# Designing an antibody against a Cronobacter sakazakii DUF551 protein

The target, a DUF551 domain-containing protein from Cronobacter sakazakii, possibly one domain of it: MEWIKCSERMPPDETPVLVNFNGEPRIGEIRWDHPTNEESYQSFRYWDCPYNDGQSWEVFDITHWMPLPAMPAE

The starting antibody Fv: VH: QVQLKESGPGLVAPSQSLSITCTVSGFSVTDKSVHWVRQPPGKGLEWLGVIYKSGDTDYNSALMSRLSINRDNSKSQVFLKLNSLQTDDTAIYYCARFSVFYERYSAYWGQGTLVTVSA VL: DIQMTQSPASLSASVGETVTITCRASENIYFEVAWYQHKQGKSPQLLVYNANILEEGVPSRFSGSGSGTQFSLKINSLQPEDFGSYYCQHYGTLPFTFGGGTKLEIK

In silico complex, binder last:
């Protein structure tokens, strides 16, 4: 398994992946937040941590990612 | 207050190396990425590269064979090195902090330092 | 890399006029565009980000618009201090690319 540079290729949207956060592996997913009807609210990208109470990161605070391994066969 | 300030050699001969220091205050280089941008005389702005808060780097592909970015976290300094200088490397060199956080974008620029590459 | 094509390269206008500067991205960059004013001897100053959000302290005569691949900066009722150069910047992915610039001169 190799780390992929975000500057070379981003993961698919809304797909949990392994990210390198300051030397610590975390699970994150790159997401868009799209406003529905708010006049002053703009769409933006961010890294979401789905397993840590809504923790998120700036787009460029995560520089490398790796696909999560397949779960063991049942 | 977020501040960035470049310090460079002013005049450098072709084929030599350029070294520019960006000294920052108001934030840590381990918390925010620092970018380098240059402007040749009479031309537009050109992105050169970035050092991320992790210490990883990315470079403009046209210059990556000659370019390196390093830092000294304890001195709050980021360094740009450009090797094998040519006269068309004459430019004002800036360091900058560009931050994207949700819907917010912020940009802080240094004053710039002119580097002239001339025999 | 995403290419930003900015036009016009230069523009002459009188105080009180309204001008529009445009940028076209080589691929969809959503809203991830900033506009800068750059005066000689100064560092670039952020005017607009996220295509249409005005930076704090920037006069309301400046406005940004657009999405996807087409973006504009509009300056209403030009003031003497508005003359200088203007740049668009893409910041959705690296490298952050700049438009070629527009030099706005007094007529």
């Amino acid at each position: 398994m190799e780390w992929i540079k975000c500057s070379e290729r981003m993961p698919p949207d809304e797909t949990p992946v392994l990210v390198n956060f300051n030397g610590e592996p975390r699970i994150g997913e790159i997401r868009w937040d799209h406003p529905t009807n708010e006049e002053s609210y703009q769409s933006f990208r961010y890294w979401d941590c789905p397993y840590n109470d809504g923790q998120s990161w700036e787009v460029f605070d995560i520089t490398h990612w790796m696909p999560l391994p397949a779960m063991p066969a049942e | 207050q977020v501040q960035l300030k470049e310090s460079g050699p002013g005049l450098v001969a072709p084929s030599q190396s350029l070294s520019i220091t960006c000294t920052v205050s108001g934030f840590s280089v381990t918390d925010k990425s620092v970018h380098w941008v240059r402007q040749p005389p009479g031309k537009g702005l050109e992105w050169l590269g970035v050092i991320y808060k992790s210490g990883d780097t990315d470079y403009n592909s046209a210059l990556m064979s000659r370019l390196s970015i390093n830092r000294d976290n304890s001195k709050s300094q980021v360094f740009l090195k450009l090797n094998s200088l040519q006269t068309d490397d004459t430019a004002i060199y800036y360091c900058a902090r560009f931050s994207v956080f949700y819907e917010r974008y912020s940009a802080y620029w240094g004053q710039g330092t002119l580097v002239t590459v001339s025999a | 890399d995403i290419q930003m094509t900015q036009s016009p390269a230069s523009l002459s206008a009188s105080v009180g006029e309204t001008v529009t500067i445009t940028c076209r991205a080589s691929e969809n960059i959503y809203f991830e565009v900033a506009w800068y004013q750059h005066k000689q001897g100064k560092s670039p100053q952020l005017l607009v980000y996220n295509a249409n959000i005005l930076e704090e302290g920037v006069p309301s005569r400046f406005s940004g618009s657009g999405s996807g691949t087409q973006f504009s900066l509009k300056i209403n009722s030009l003031q003497p201090e508005d003359f200088g150069s203007y740049y668009c910047q893409h910041y959705g992915t690296l490298p952050f690319t700049f438009g070629g610039g527009t030099k706005l001169e007094i007529k």

The site combines strand residues (Trp32, Phe44 to Tyr46, His64), a helical patch (Ser40 to Gln42) and loops carrying Lys5, Ser7, Glu58, Phe60, Asp61 and Thr63. Initially, VH CDR-H2 faces target Lys5, Ser7, Asp61 and Thr63, while CDR-H3 covers Phe44, Tyr46, Glu58 and Phe60. VL reaches target Trp32, Gln42, Ser7 and Phe60.

All structures and outcomes here are computed, not measured in an assay. Each round is compared with the template, the best design so far. Numbering is sequential along each chain, and antibody residues are marked VH or VL.

Round 1. VH Glu103Trp is predicted to be harmless, ranking about level with the template. In CDR-H3, the glutamate packs against target Phe44, and the tryptophan adds Gln42. However, VL Asn50, Asn52 and Ile53 lose their contacts with that glutamine, which may cancel the gain. The template stays.

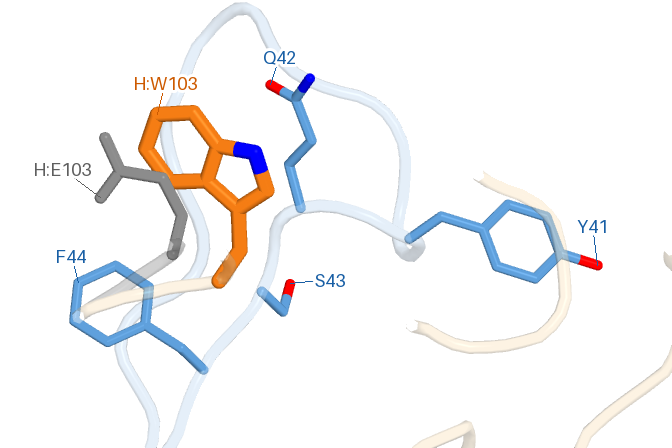
VH Glu103Trp near target Gln42 and Phe44, with the old side chain gray, the new one orange and target residues blue. Throughout, dashed lines are the polar contacts of just the one model drawn; the discussion ignores those that don't recur across predictions.

Round 2. VH Tyr52Phe + Phe101Leu ranks worse and is dropped. In the template, VH Tyr52 in CDR-H2 rests on target Thr63, and VH Phe101 in CDR-H3 on Glu58. The pair removes a hydroxyl and an aromatic ring, but the variant has no reliable pose to show which matters.

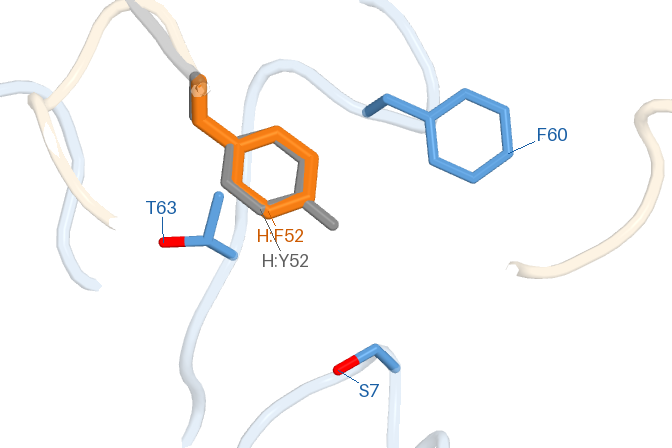
VH Tyr52Phe, overlaid on the template's pose, with target Ser7, Phe60 and Thr63.

Round 3. VL Tyr91Arg scores below the template and is set aside. This CDR-L3 tyrosine only grazes target Phe60, and the variant cannot be placed confidently, so contacts explain little. The ring may support the surrounding loops in a way a flexible, charged side chain cannot.

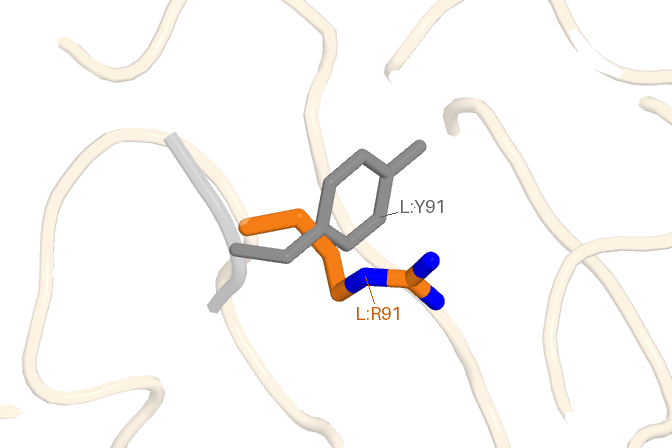
VL Tyr91Arg, overlaid on the template's pose, with no target residue close enough to draw.

Round 4. VH Phe101Trp + VL Tyr30Phe is expected to be a weaker binder, so the template holds. The substitutions enlarge the ring lying on target Glu58 and remove the hydroxyl from the CDR-L1 ring on target Trp32. The resulting pose is uncertain, and either change could be responsible.

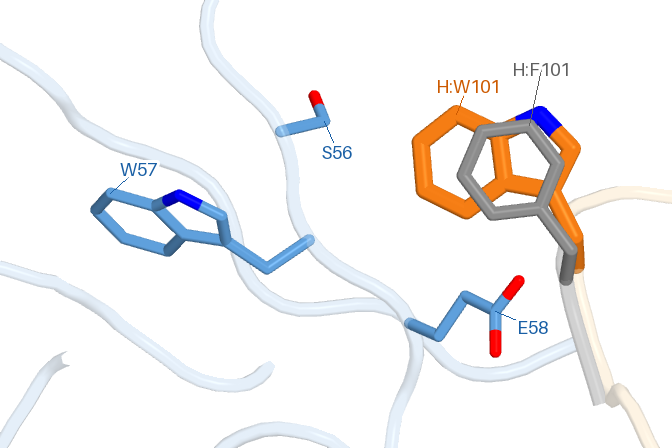
VH Phe101Trp beside target Ser56, Trp57 and Glu58.

Round 5. VL Gly92Gln ranks better and becomes the template. The CDR-L3 glycine hardly reaches target Phe60, whereas glutamine packs on target Trp32 and hydrogen-bonds through its own backbone to Arg45. Filling space beside an aromatic ring plausibly helps. Salt bridges also rearrange: VH Lys32 replaces VH Lys53 at target Asp61, and VH Arg97 gains Glu58.

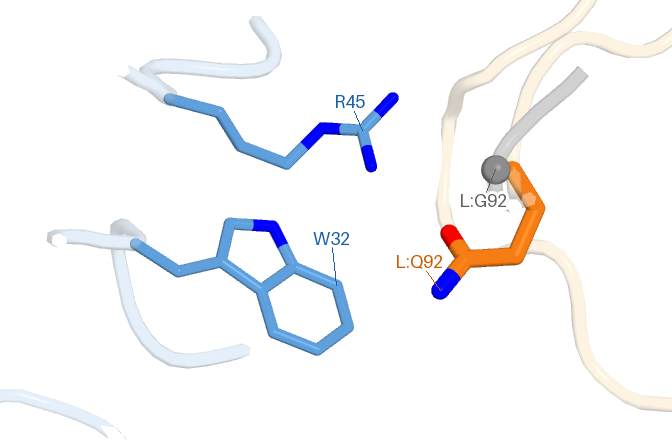
VL Gly92Gln with target Trp32 and Arg45.

Round 6. VH Thr30Ser + Phe101Tyr scores about the same and is not kept. In CDR-H1, VH position 30 loses its backbone hydrogen bond to target Asn22. VH Tyr101 preserves the phenylalanine's packing on target Tyr46, Ser56, Trp57 and Glu58 and adds a hydrogen bond to Ser56. The changes may offset each other, or both may matter little.

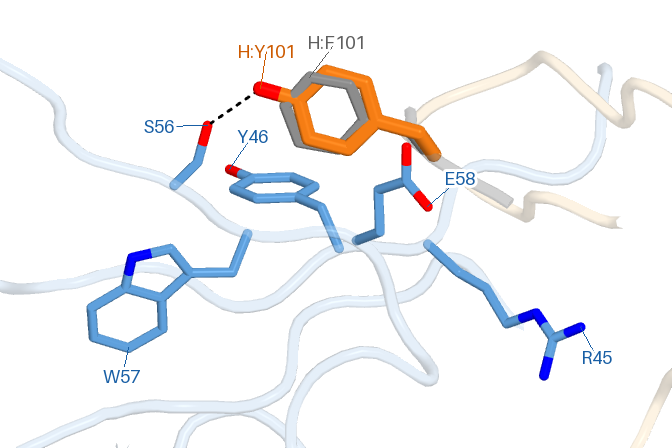
VH Phe101Tyr among target Tyr46, Ser56, Trp57 and Glu58.

Round 7. VH Lys32Tyr + VL Tyr91His ranks far worse and is discarded. In the template, VH Lys32 in CDR-H1 forms salt bridges with target Glu58 and Asp61, which tyrosine cannot do, and the VL Tyr91 backbone bonds to target Arg45. Losing the charge is a plausible cost, but no dependable pose emerges and the two effects cannot be separated.

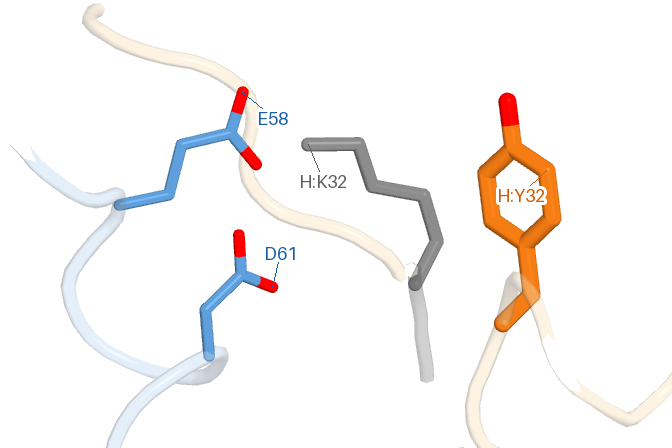
VH Lys32Tyr with target Glu58 and Asp61.

Round 8. VH Ser33Leu is predicted to be helpful and is carried forward. The CDR-H1 serine brushes target Phe60 and Asp61, and leucine only brushes Phe60, so direct contact hardly explains the gain. The larger, nonpolar side chain may instead settle the loops: VH Lys53 takes over both acidic partners from VH Lys32, and VL Phe31 gains packing on target Trp32.

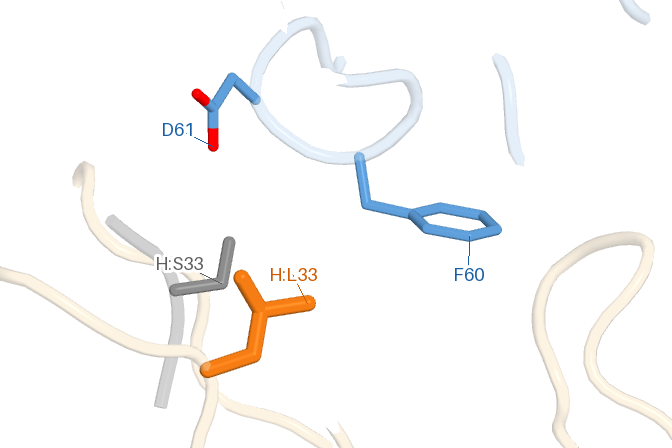
VH Ser33Leu beside target Phe60 and Asp61.

Round 9. VH Asp56Pro scores below the template, which stays. The CDR-H2 aspartate hydrogen-bonds to target Thr63, while proline makes no lasting contact. Proline lacks a polar side chain and restricts the backbone, and either could hurt here. VL Asn50 also loses its hold on target Gln42.

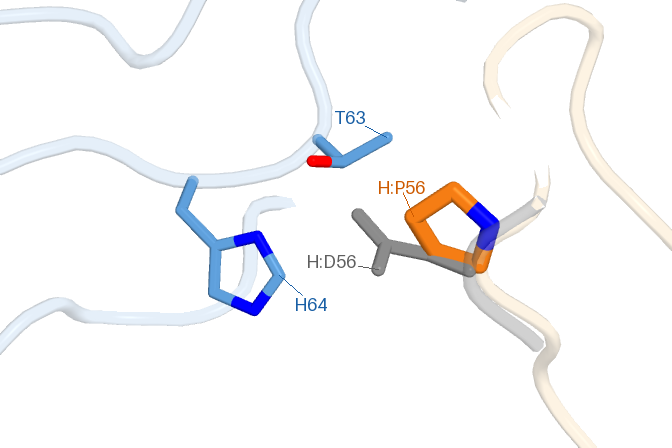
VH Asp56Pro with target Thr63 and His64.

Round 10. VH Leu33Val + Lys53Tyr is expected to be a much weaker binder and is dropped. Valine, like leucine, sits at the edge of target Phe60. VH position 53 trades its salt bridges to target Glu58 and Asp61 for contacts with Phe21 and Asn22. The pose shifts, and although VH Lys32 and Arg97 pick up the acids, hydrogen bonds to target Thr63 and Gln42 disappear. Losing the lysine is the likelier cause, but it is not tested alone.

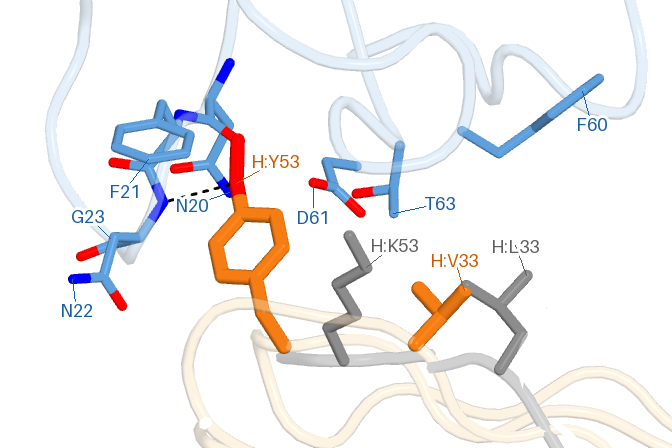
VH Leu33Val + Lys53Tyr with target Phe21, Asn22, Phe60 and Asp61.

Round 11. VH Tyr52Phe, now by itself, ranks far worse and is rejected. Both rings pack on target Thr63, but VH Asp56 loses its hydrogen bond to that residue, VH Asp58 its salt bridge to target Lys5, and VL Asn50 its bond to Gln42. The hydroxyl may help organize the polar contacts around CDR-H2. Its removal could also account for round 2.

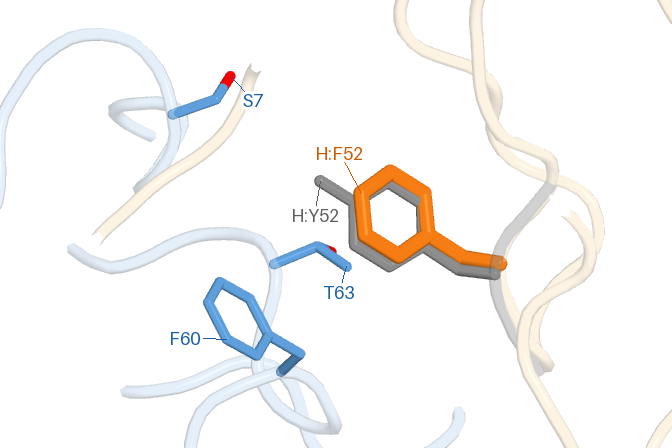
VH Tyr52Phe with target Ser7, Phe60 and Thr63.

Round 12. VH Ser54Asn makes no clear difference to the ranking, and serine stays. Both small polar residues lie at the fringe of target Asn22 and Thr63, suggesting that this CDR-H2 position contributes little directly.

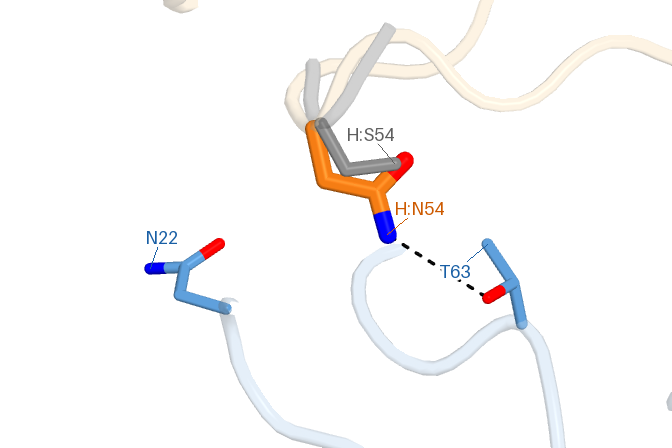
VH Ser54Asn near target Asn22 and Thr63.

Round 13. VL Asn50Thr is predicted to be harmful and is not adopted. Threonine keeps this CDR-L2 position against target Gln42 but loses the hydrogen bond, perhaps because it is shorter than asparagine. VH Glu103 also slips off Gln42, and VL Phe31 off target Trp32.

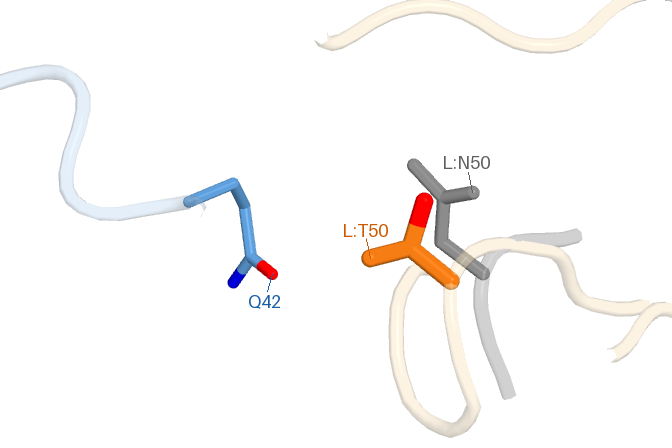
VL Asn50Thr beside target Gln42.

Round 14. VL Phe31His + Glu32Arg scores far below the template and is discarded. In CDR-L1, VL Phe31 lies against target Trp32, Gln42 and Ser43, while VL Glu32 forms a salt bridge with target Arg45. The variant's placement is unreliable, but facing one arginine with another would be expected to replace attraction with repulsion.

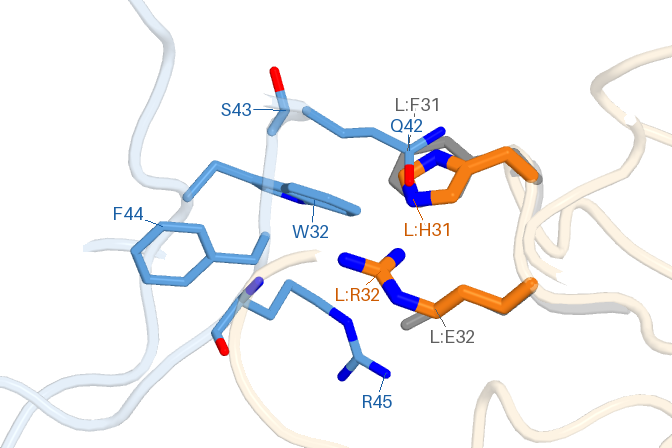
VL Phe31His + Glu32Arg, overlaid on the template's pose, with target Trp32, Gln42, Ser43 and Arg45.

Round 15. VH Asp58Glu + VL Tyr91Met ranks much worse, leaving the template unchanged. VH Asp58 in CDR-H2 pairs with target Lys5 and hydrogen-bonds to Ser7. Glutamate keeps the charge but may be too long for that arrangement, while methionine removes the VL ring near target Phe60. With no trustworthy pose, neither can be singled out.

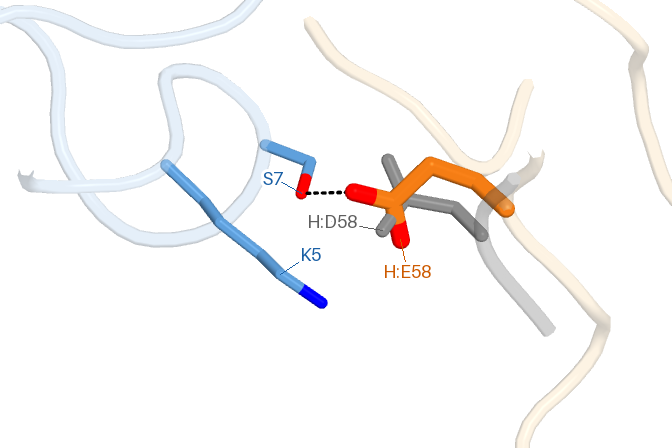
VH Asp58Glu with target Lys5 and Ser7.

Round 16. VL Phe31His + Leu94Ile is expected to be a stronger binder and becomes the template. Histidine keeps the packing on target Trp32 and Ser43, exchanges Gln42 for Tyr41, and hydrogen-bonds to the Ser43 backbone, which a phenylalanine ring cannot do. In CDR-L3, isoleucine adds target Ser7 to the Phe60 contact. Either or both may help, despite VL Asn50 losing its bond to target Gln42. The result also points to VL Glu32Arg as the likelier problem in round 14.

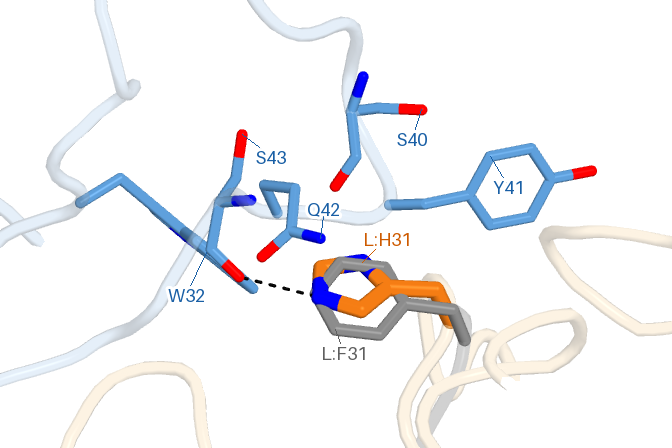
VL Phe31His among target Trp32, Tyr41, Gln42 and Ser43.

Round 17. VL Tyr91Trp + Ile94Leu scores far below the template and is dropped. The tryptophan only skims target Arg45 and Phe60, and leucine loosens the packing on Ser7 and Phe60. VH Val100 and Tyr102 also lose their packing on target Phe60 and Tyr46, respectively. Since earlier templates carry VL Leu94, crowding by the larger ring is a reasonable suspect, though unproven.

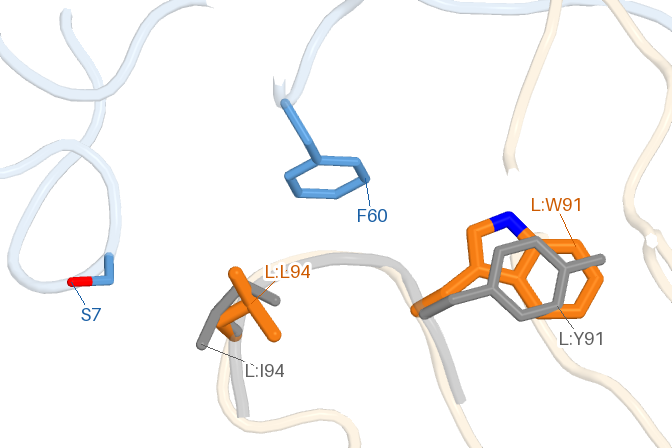
VL Tyr91Trp + Ile94Leu with target Ser7 and Phe60.

Round 18. VH Phe101Gly is predicted to be harmless but no improvement, so phenylalanine remains. Packing on target Glu58 fades to slight contact with Phe44 and Glu58, while VH Tyr102 gains target Trp57. The ring appears dispensable, perhaps because its neighbor compensates.

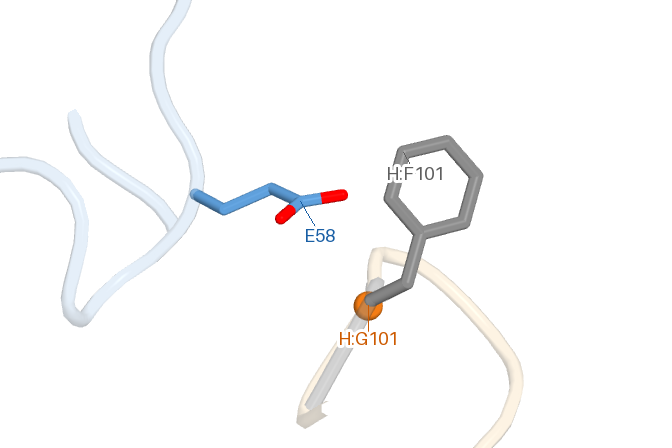
VH Phe101Gly beside target Glu58.

The best design comes from round 16 and carries VH Ser33Leu with VL Phe31His + Gly92Gln + Leu94Ile. It ranks far better than the start, and its predicted interface is moderately confident.

Its sequence: VH: QVQLKESGPGLVAPSQSLSITCTVSGFSVTDKLVHWVRQPPGKGLEWLGVIYKSGDTDYNSALMSRLSINRDNSKSQVFLKLNSLQTDDTAIYYCARFSVFYERYSAYWGQGTLVTVSA VL: DIQMTQSPASLSASVGETVTITCRASENIYHEVAWYQHKQGKSPQLLVYNANILEEGVPSRFSGSGSGTQFSLKINSLQPEDFGSYYCQHYQTIPFTFGGGTKLEIK

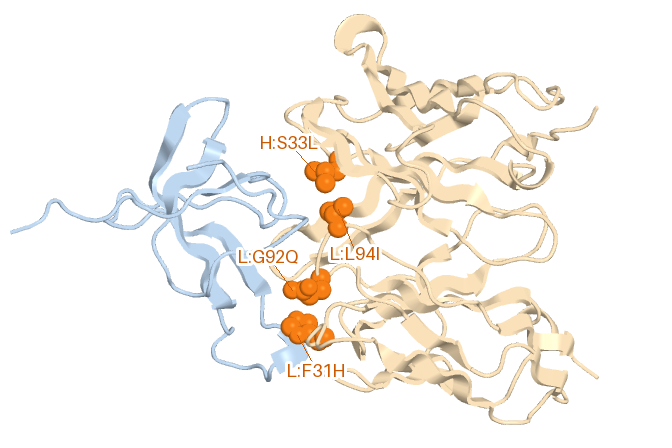
The final complex, with the target pale blue, the antibody pale orange and side chains that differ from the start as orange spheres.

For this target, the predictions favor nonpolar side chains around Phe60, supplied in the final model by VH Leu33 and Val100 and VL Ile94 and Phe96. Beside these, they favor a polar CDR-H2: VH Lys53 for target Glu58 and Asp61, Asp56 for Thr63, Asp58 for Lys5 and Ser7, and Tyr52 with its hydroxyl intact. VH Tyr102 covers target Phe44 and Tyr46 and hydrogen-bonds to Ser56.

On the VL side, the favored design sets the rings of Tyr30 and His31 against target Trp32, with the histidine also bonding to the Ser43 backbone. Glutamine is preferred to glycine at VL 92, although its contacts are not evident in the final model.

The predictions argue against VH Tyr52Phe, VH Asp56Pro and VL Asn50Thr. Every variant replacing VL Tyr91 also ranks worse, though only arginine is tested alone. Paired substitutions suggest keeping the VH lysines near the target's acids and avoiding positive charge opposite its Arg45. VH positions 54, 101 and 103 each tolerate some change, with no predicted gain.